Scientist: The target is an ABM domain-containing protein: MSVHSFRAKIKPAKIAEMEEAGDKMFAAIAAARPEGVRYAWTKLEDGETYVFLVEFENDDNTPLLAVPAFKEVMATLKSEWIAEPLVVERLTPIGSYKLF

The starting antibody Fv, numbered sequentially along each chain, is: VH: EVQLVQSGAEVKKPGASVKVSCKASGYTFTDYDMHWVRQAPGQGLEWIGYIDPFYRFKTYRRKFQGRVTMTADTSTSTVYMELSSLRSEDTAVYYCARADEGPDEKIGLDYWGQGTLVTVSS VL: DVQVTQSPSSLSASVGDRVTITCRSSQSVVDSNGRNLLSWYLHKPGKAPQLLIYEASNRFSGVPDRFSGSGSGTDFTLTISSLQPEDFATYYCQQYLLDPWTFGQGTKVEIK

Computed backbone of the complex, before any changes:
């Protein structure tokens, strides 16, 4: 099992575009019903910083990478939406309730 | 100039592990996925999987799941592929290759490392 | 998985010959933008594979004009219009639309 967090500062002009694409992406993920993954997007109160959380049961990210909309959103986030370098951290689960 | 330089040849016994490195230069390391491909003696090319060094996401071909681990070190622009529980049929030349998949053109595996021979013998 | 099958498995040819290699995928390799995600590689013993053709028909930088690719959907062709001494090698097609990326079994082009 692996858990990662991604903290992304988003260009203000791109927020509406990114959230619309995220809605479509999560709809596509839900339709595909990938196994062995939990994934969430959250936004801080500043309205411009996002924390994405992902858990994979295996150290293989195919459950999300096999969804074309996910790959497209990840490519666009990297190339157009982030305002600052993405902060990526591997997390060790200590405990969870309904989240992981 | 784009270069991918791999670690040297390895000789291993069955059941051991091998970790092959691939050092990238001449481009922005995190902009491109790194794939691994192998060729066993007398066989064709076989895709193993890839790692995205920006997000650290990875996908492995099913036959390698549970035996392969790919990692990336952005501070040294190096990708690693570790293959465990080695068998004689894992004897092959292992290549790293950069994937160029831009929004306008999807080029595929445009630049390759020189290859690393891994020999598994008892 | 998308299976990719090449024909022939091997062939013998002379310098100056026109060589045609075919590649068939078990399903369409066309993406949502209409691109055919099928590539061709040249591979010689002791050397890394070299990309020749991408998106079915585009020559990669530095690839001679004698190499051309055609086809769409599931059926693709690599043509070498006039074989040169350096072209004796094994050729692979590859689909890169769907994971896992898959190669054909290879076509060995030998000197007659």
């Amino acid at each position: 099992m692996s858990v990662h967090s991604f903290r992304a500062k988003i260009k203000p002009a791109k927020i509406a575009e990114m959230e619309e694409a995220g809605d479509k992406m999560f709809a596509a993920i839900a339709a595909a019903r990938p196994e062995g993954v939990r994934y969430a997007w959250t936004k801080l109160e500043d309205g411009e910083t996002y924390v994405f959380l992902v858990e994979f049961e295996n150290d293989d990210n195919t459950p999300l990478l096999a969804v074309p909309a996910f790959k497209e959103v990840m490519a666009t986030l990297k190339s157009e939406w982030i305002a600052e370098p993405l902060v990526v951290e591997r997390l060790t689960p200590i405990g969870s309730y309904k989240l992981f | 100039e784009v270069q991918l330089v791999q670690s040297g040849a390895e000789v291993k016994k069955p059941g051991a592990s091998v970790k092959v490195s691939c050092k990238a230069s001449g481009y922005t390391f995190t902009d491109y996925d790194m794939h691994w491909v192998r060729q066993a003696p007398g066989q064709g090319l076989e895709w193993i999987g890839y790692i995205d060094p920006f997000y650290r996401f990875k996908t492995y071909r099913r036959k390698f799941q549970g035996r392969v681990t790919m990692t990336a070190d952005t501070s040294t622009s190096t990708v690693y592929m570790e293959l465990s529980s080695l068998r004689s049929e894992d004897t092959a030349v292992y290549y790293c290759a950069r994937a160029d998949e831009g929004p306008d053109e999807k080029i595929g595996l445009d630049y390759w490392g020189q290859g690393t021979l891994v020999t598994v013998s008892s | 998985d998308v299976q990719v099958t090449q024909s022939p498995s091997s062939l013998s040819a002379s310098v100056g010959d026109r060589v045609t290699i075919t590649c068939r995928s078990s399903q369409s390799v066309v993406d949502s933008n209409g691109r055919n995600l099928l590539s061709w590689y040249l591979h010689k013993p002791g050397k890394a594979p070299q990309l020749l053709i991408y998106e079915a028909s585009n020559r990669f930088s530095g690839v001679p004009d004698r190499f051309s690719g055609s086809g769409s959907g599931t059926d693709f062709t690599l043509t070498i219009s006039s074989l040169q001494p350096e072209d004796f090698a094994t050729y692979y097609c590859q689909q890169y639309l769907l994971d896992p990326w898959t190669f054909g079994q290879g076509t060995k082009v030998e000197i007659k």

Colleague: Every structure and binding outcome here is a computed prediction, not a measurement.

Scientist: What does VH F54->Y do in CDR-H2?

Colleague: The modelled interaction gets weaker, so F54 stays. Phenylalanine lies against target K78, I82 and L86, whereas tyrosine loses I82. Its hydroxyl may suit this largely nonpolar patch poorly. VH K58 also ends up near target R90, another positive charge.

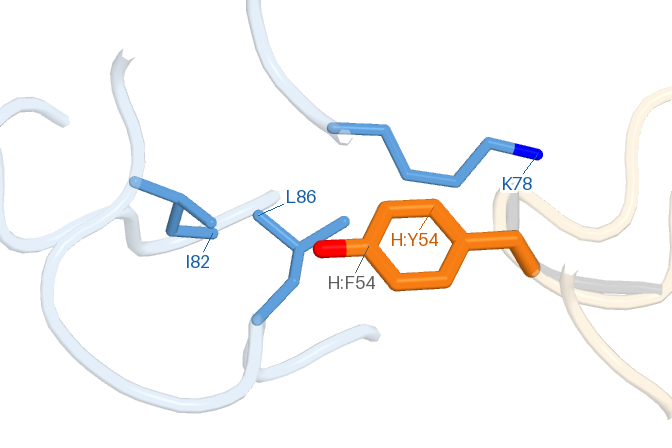
VH F54->Y, with the old side chain gray, the new one orange, and target K78, I82 and L86 blue. In every panel, a dashed line is a polar contact in that particular model; the text counts only contacts that most of the models share.

Scientist: How about VH F57->L in the same loop?

Colleague: It is expected to enhance affinity and gives the best design so far. Leucine keeps the ring's contacts with target F56, N61, L65 and F70 but gives up F6 and M74, while VH F54 loses target I82. Lost contacts don't explain a gain, though a smaller hydrophobic group may fit more comfortably.

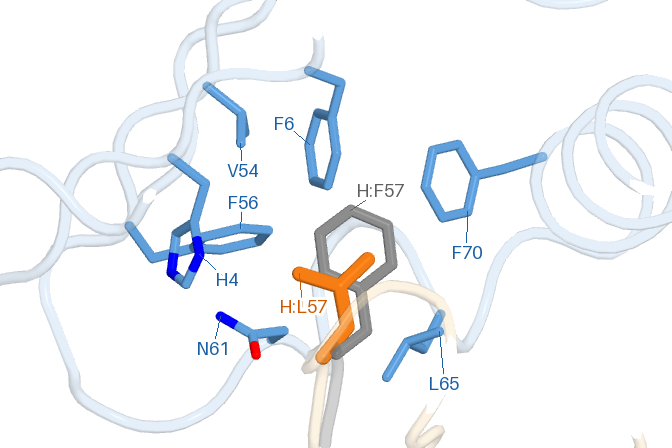
VH F57->L among target F6, F56, N61, L65 and F70.

Scientist: Building on that, what about VH Y55->M with VH L57->I?

Colleague: The pair is predicted to be very harmful and is dropped. The Fv can no longer be placed reliably. Beforehand, VH Y55 nestles against target F6, M74, L77 and L86 and hydrogen-bonds to the M74 backbone. Methionine lacks the ring and hydroxyl, and isoleucine branches closer to the backbone than leucine, so either could be responsible.

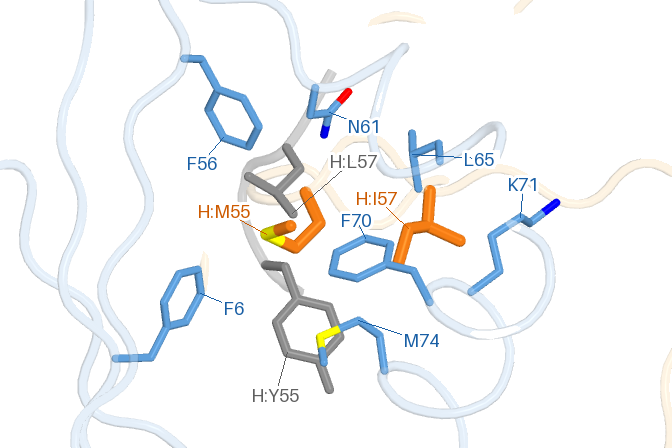
VH Y55->M and L57->I with target F6, F56, L65, F70 and M74.

Scientist: And VL L97->Y, in CDR-L3?

Colleague: That is predicted to be harmless but no help, so leucine remains. Neither side chain makes lasting contact with the target here, which probably explains the indifference.

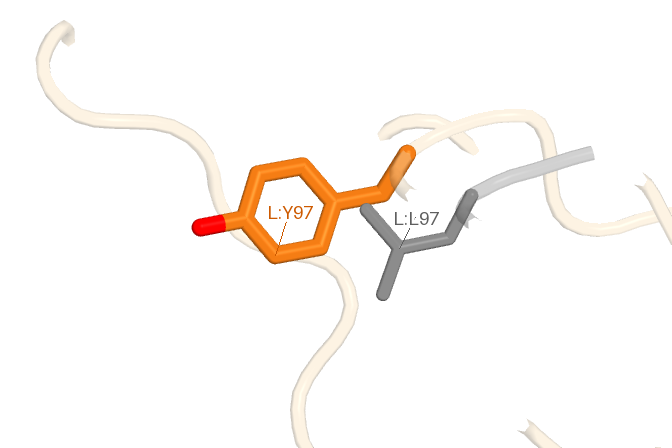
VL L97->Y, with no target residue near enough to draw.

Scientist: What happens with VH L57->W?

Colleague: Affinity is expected to fall, and L57 is retained. Tryptophan reaches target F6 and M74 but lets go of L65. VH Y50 also loses target L65, and VH Y60 no longer rests on target D60. The bulky ring seems to gain its contacts at its neighbors' expense.

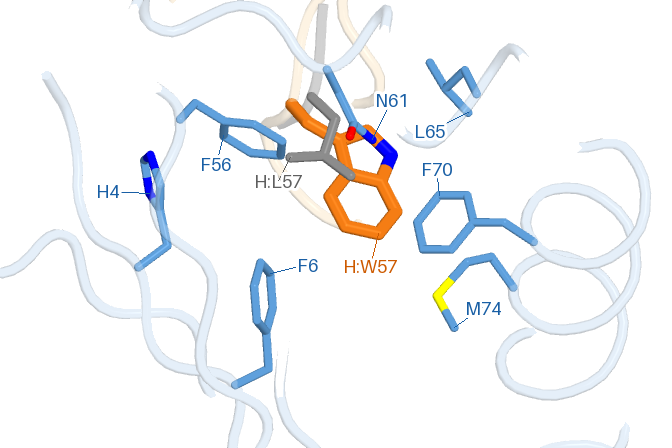
VH L57->W amid target F6, F56, N61, L65, F70 and M74.

Scientist: Suppose the design takes VH Y50->F and VH R56->K, both in CDR-H2.

Colleague: Together they weaken the modelled interaction, so neither is kept. Phenylalanine leans on target L65 just as tyrosine does, but lysine loses arginine's glancing contacts with target H4, N61 and V88. VH F54 regains target I82, to no net benefit. The missing hydroxyl or lysine's shorter reach could matter.

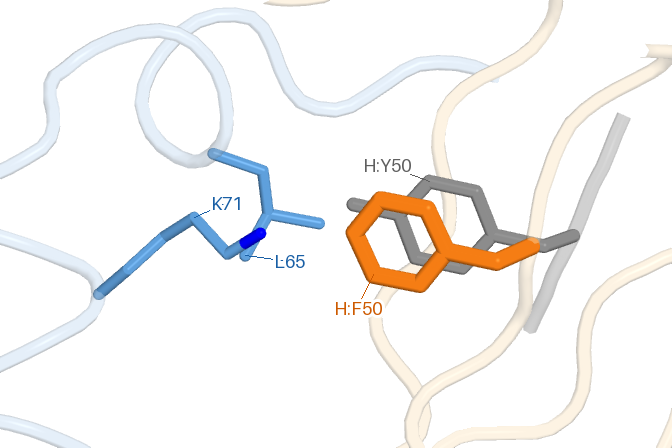
VH Y50->F beside target L65 and K71.

Scientist: What about VH T30->R in CDR-H1 with VL D99->N in CDR-L3?

Colleague: This combination is predicted to be helpful, and both mutations carry forward. VH T30 has a backbone hydrogen bond to target K78, whereas arginine only grazes target L86. VL D99, paired with target K71 in the starting design, has no stable partner by now, and asparagine hydrogen-bonds to the backbone of target L65. Its amide can donate a hydrogen bond, which aspartate cannot.

Salt bridges also form from VH K58 to target D60 and from VH E101 to target K71, and VH Q65 meets target N61. The gain can't be assigned to either mutation alone.

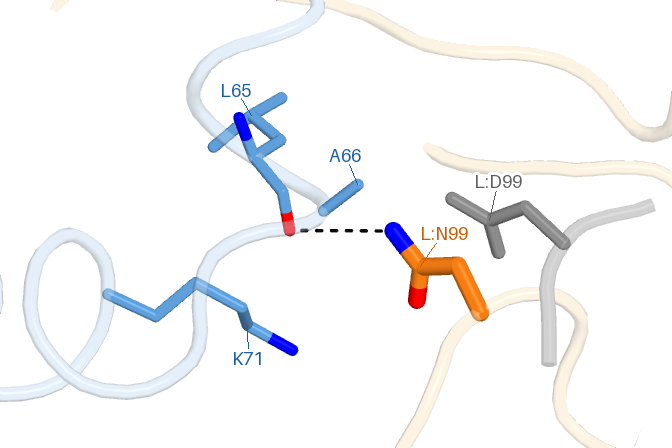
VL D99->N near target L65, A66 and K71.

Scientist: How does VH D52->P fare?

Colleague: The modelled interaction gets much weaker, so D52 stays. Aspartate has no consistent target contact, yet with proline there is no dependable binding arrangement. Proline restricts the backbone and removes its amide hydrogen, so it may distort CDR-H2, which supplies much of the interface.

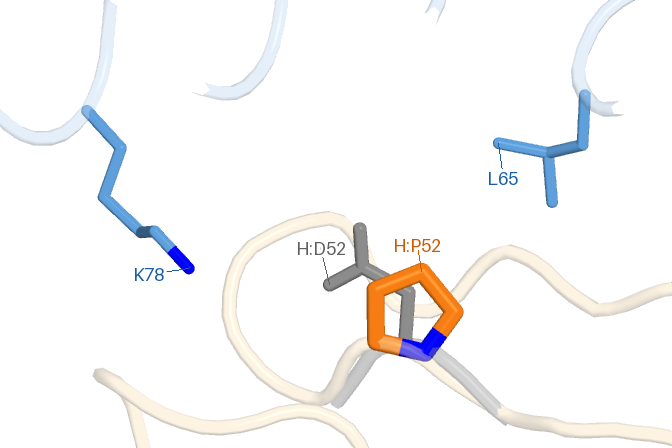
VH D52->P with target L65 and K78.

Scientist: And VH F54->I together with VH D104->Y in CDR-H3?

Colleague: They are expected to reduce affinity sharply and are set aside. The placement is too uncertain to read new contacts. Isoleucine removes the ring lying on target K78 and L86, while tyrosine replaces a negative charge near target E80 with a bulky group. Losing the ring is a plausible cause, but it isn't isolated.

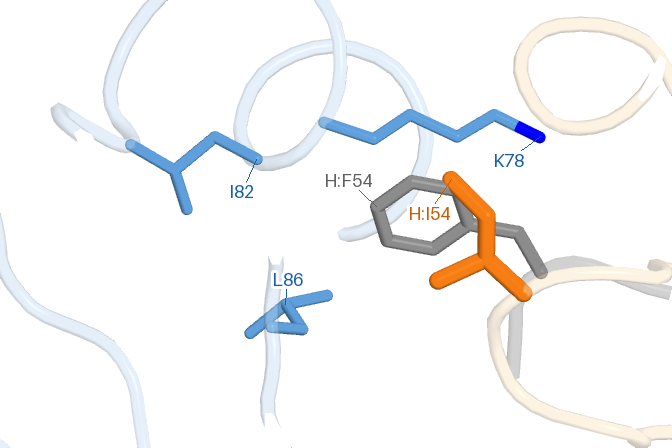
VH F54->I alongside target K78, I82 and L86.

Scientist: What if VH L57->F and VL N99->D restore those starting residues?

Colleague: Predicted binding is far weaker, so both are rejected. In the best design so far, VH L57 sits against target F56, T62 and F70, and VL N99 bonds to the backbone of target L65. With the reversions, no convincing complex emerges. Added bulk, the lost hydrogen-bond donor, or both may be to blame.

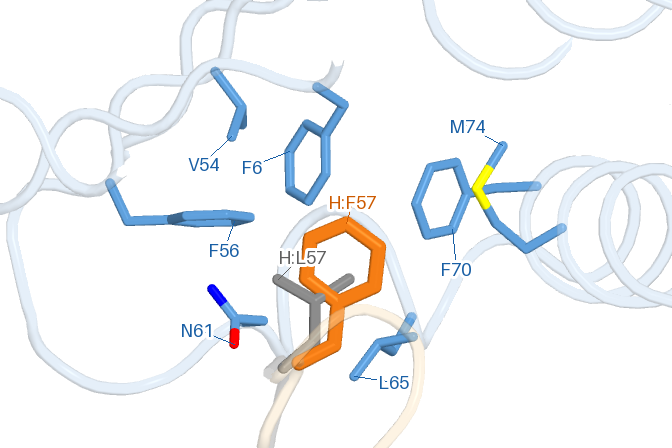
VH L57->F among target F6, F56, N61, L65, F70 and M74.

Scientist: What comes of VH L57->I with VH T59->I?

Colleague: That design is predicted to bind much more weakly and isn't kept. The Fv shifts, and VH I57 merely brushes target M74 instead of engaging F56, T62 and F70. VH T59 hydrogen-bonds to target N61 and touches L65, while isoleucine, lacking a hydroxyl, only rests against N61. VH D31, Y50 and R56 also lose their respective links to target K78, L65 and V88. The loop may depend on leucine's shape, threonine's polarity, or both.

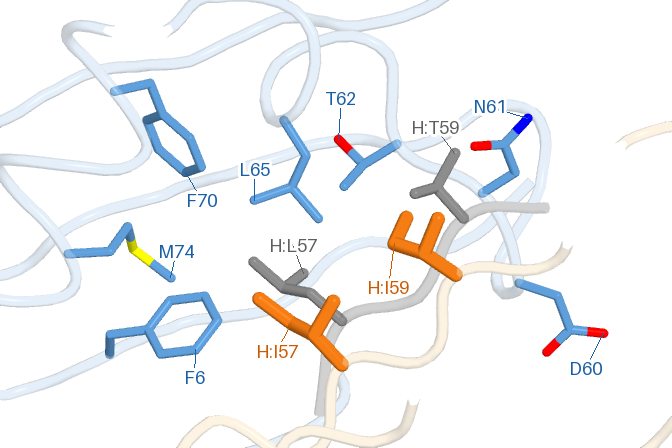
VH L57->I and T59->I with target N61, T62, L65, F70 and M74.

Scientist: How about VH K58->R?

Colleague: It is predicted to be harmful, so lysine remains. Both residues form a salt bridge with target D60 and use their backbone to hydrogen-bond with target T62, so the local contacts don't explain it. Framework residue VH Q65 does lose target N61, which may contribute.

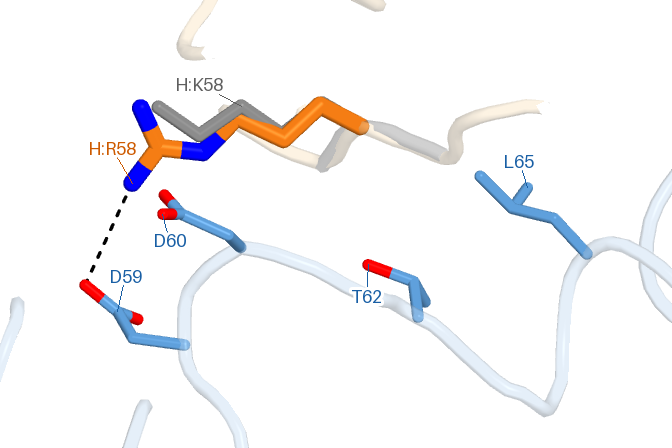
VH K58->R next to target D59, D60, T62 and L65.

Scientist: What does VH L57->F do on its own?

Colleague: A large drop in affinity is expected, and leucine stays. Its fit against target F56, T62 and F70 gives way to a complex with no trustworthy orientation. Phenylalanine is therefore damaging in the predictions even with VL N99 present. Along with the tryptophan result, this suggests that the site prefers something smaller than an aromatic ring.

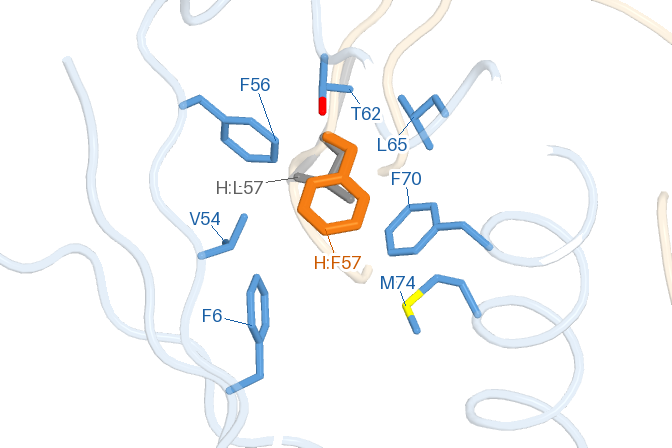
VH L57->F amid target F6, F56, T62, L65, F70 and M74.

Scientist: What about VH D104->K with VL W101->Q in CDR-L3?

Colleague: The modelled interaction gets stronger, making this the best design so far. VH D104 sits near target E80, and lysine makes light contact there, plausibly relieving repulsion between the acids. VL W101 only skims target K71, and glutamine has no regular contact. Charge relief is an appealing explanation, but the light-chain mutation could also contribute.

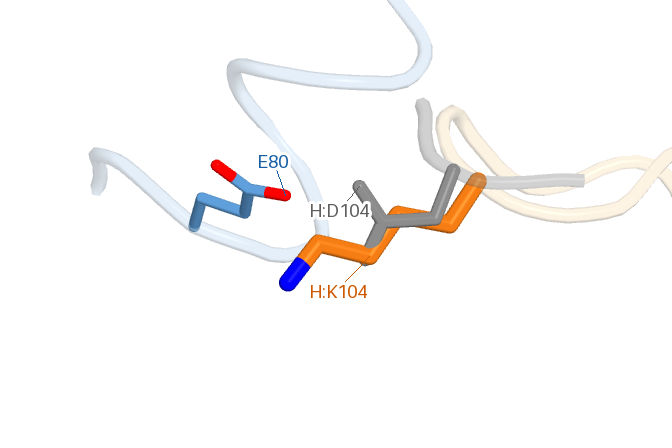
VH D104->K near target E80.

Scientist: And VL L98->Y, also in CDR-L3?

Colleague: It is expected to enhance affinity, and it joins the best design so far. Leucine and tyrosine both lie against target P68, so no new partner accounts for the gain. Aromatic faces often stack well on proline rings, which may improve the existing contact.

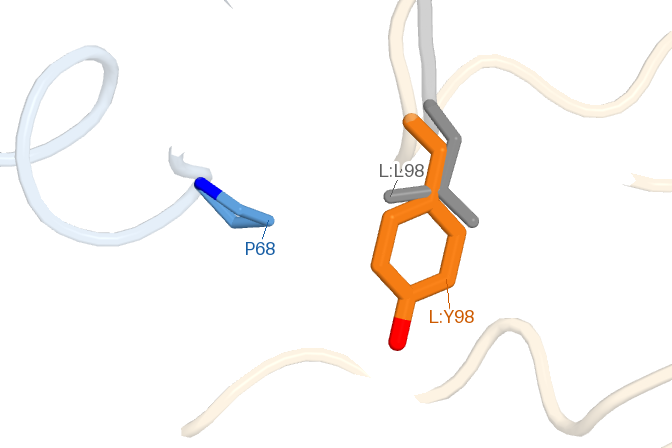
VL L98->Y beside target P68.

Scientist: How do VH P103->Y in CDR-H3 and VL R35->Y in CDR-L1 fare?

Colleague: Predicted affinity is about the same, so neither is adopted. Tyrosine at VH 103 keeps proline's contacts with target T76 and E80 but loses S79. At VL 35, the salt bridge to target E72 disappears with nothing stable in its place. Those contacts may be dispensable, or opposing effects may cancel.

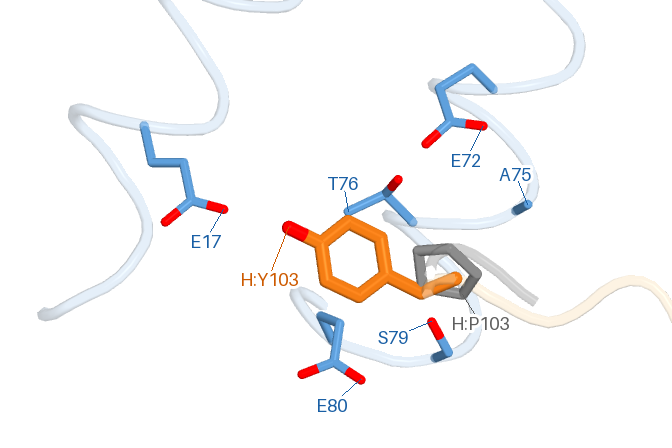
VH P103->Y with target E72, A75, T76, S79 and E80.

Scientist: Which design is best overall?

Colleague: It carries VH T30->R, F57->L and D104->K, plus VL L98->Y, D99->N and W101->Q. It is predicted to bind far better than the start, with a confidently modelled interface.

Its sequence is: VH: EVQLVQSGAEVKKPGASVKVSCKASGYTFRDYDMHWVRQAPGQGLEWIGYIDPFYRLKTYRRKFQGRVTMTADTSTSTVYMELSSLRSEDTAVYYCARADEGPKEKIGLDYWGQGTLVTVSS VL: DVQVTQSPSSLSASVGDRVTITCRSSQSVVDSNGRNLLSWYLHKPGKAPQLLIYEASNRFSGVPDRFSGSGSGTDFTLTISSLQPEDFATYYCQQYLYNPQTFGQGTKVEIK

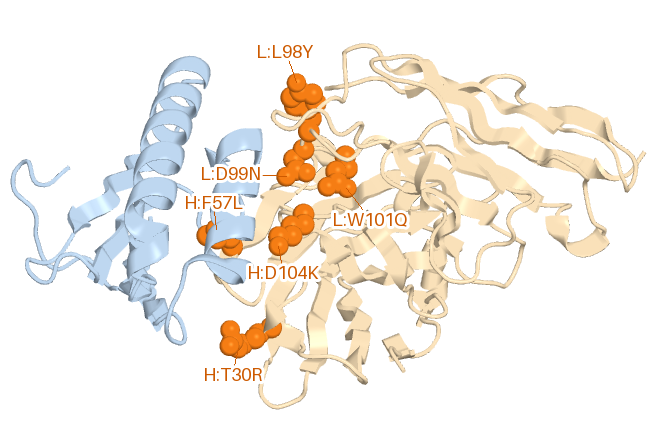
The whole final complex, with the target pale blue, the binder pale orange, and side chains that differ from the start as orange spheres.

Scientist: So what does this target want from a binder?

Colleague: The predictions favor a closely fitted CDR-H2. VH F54 covers target K78 and L86, and VH Y55 combines nonpolar packing with hydrogen bonds to the backbone of target M74 and K78. At VH 57, against target F56, T62 and F70, leucine beats both aromatic residues tried. Beside this core, VH K58 supplies a positive charge for target D60, and VH T59 a hydrogen bond to target N61.

Around the edge, they favor tyrosine at VL 98 against target P68. An amide at VL 99 near the backbone of target L65, and lysine at VH 104 near target E80, also look useful, though each arrives with another mutation.

They argue against proline at VH 52, aromatic bulk at VH 57, and even the conservative VH F54->Y and K58->R. Replacing VH Y55 or T59, or putting isoleucine at VH 54 or 57, looks risky on the evidence of paired mutations only. In the modelled core, fit appears to matter more than reaching extra target residues.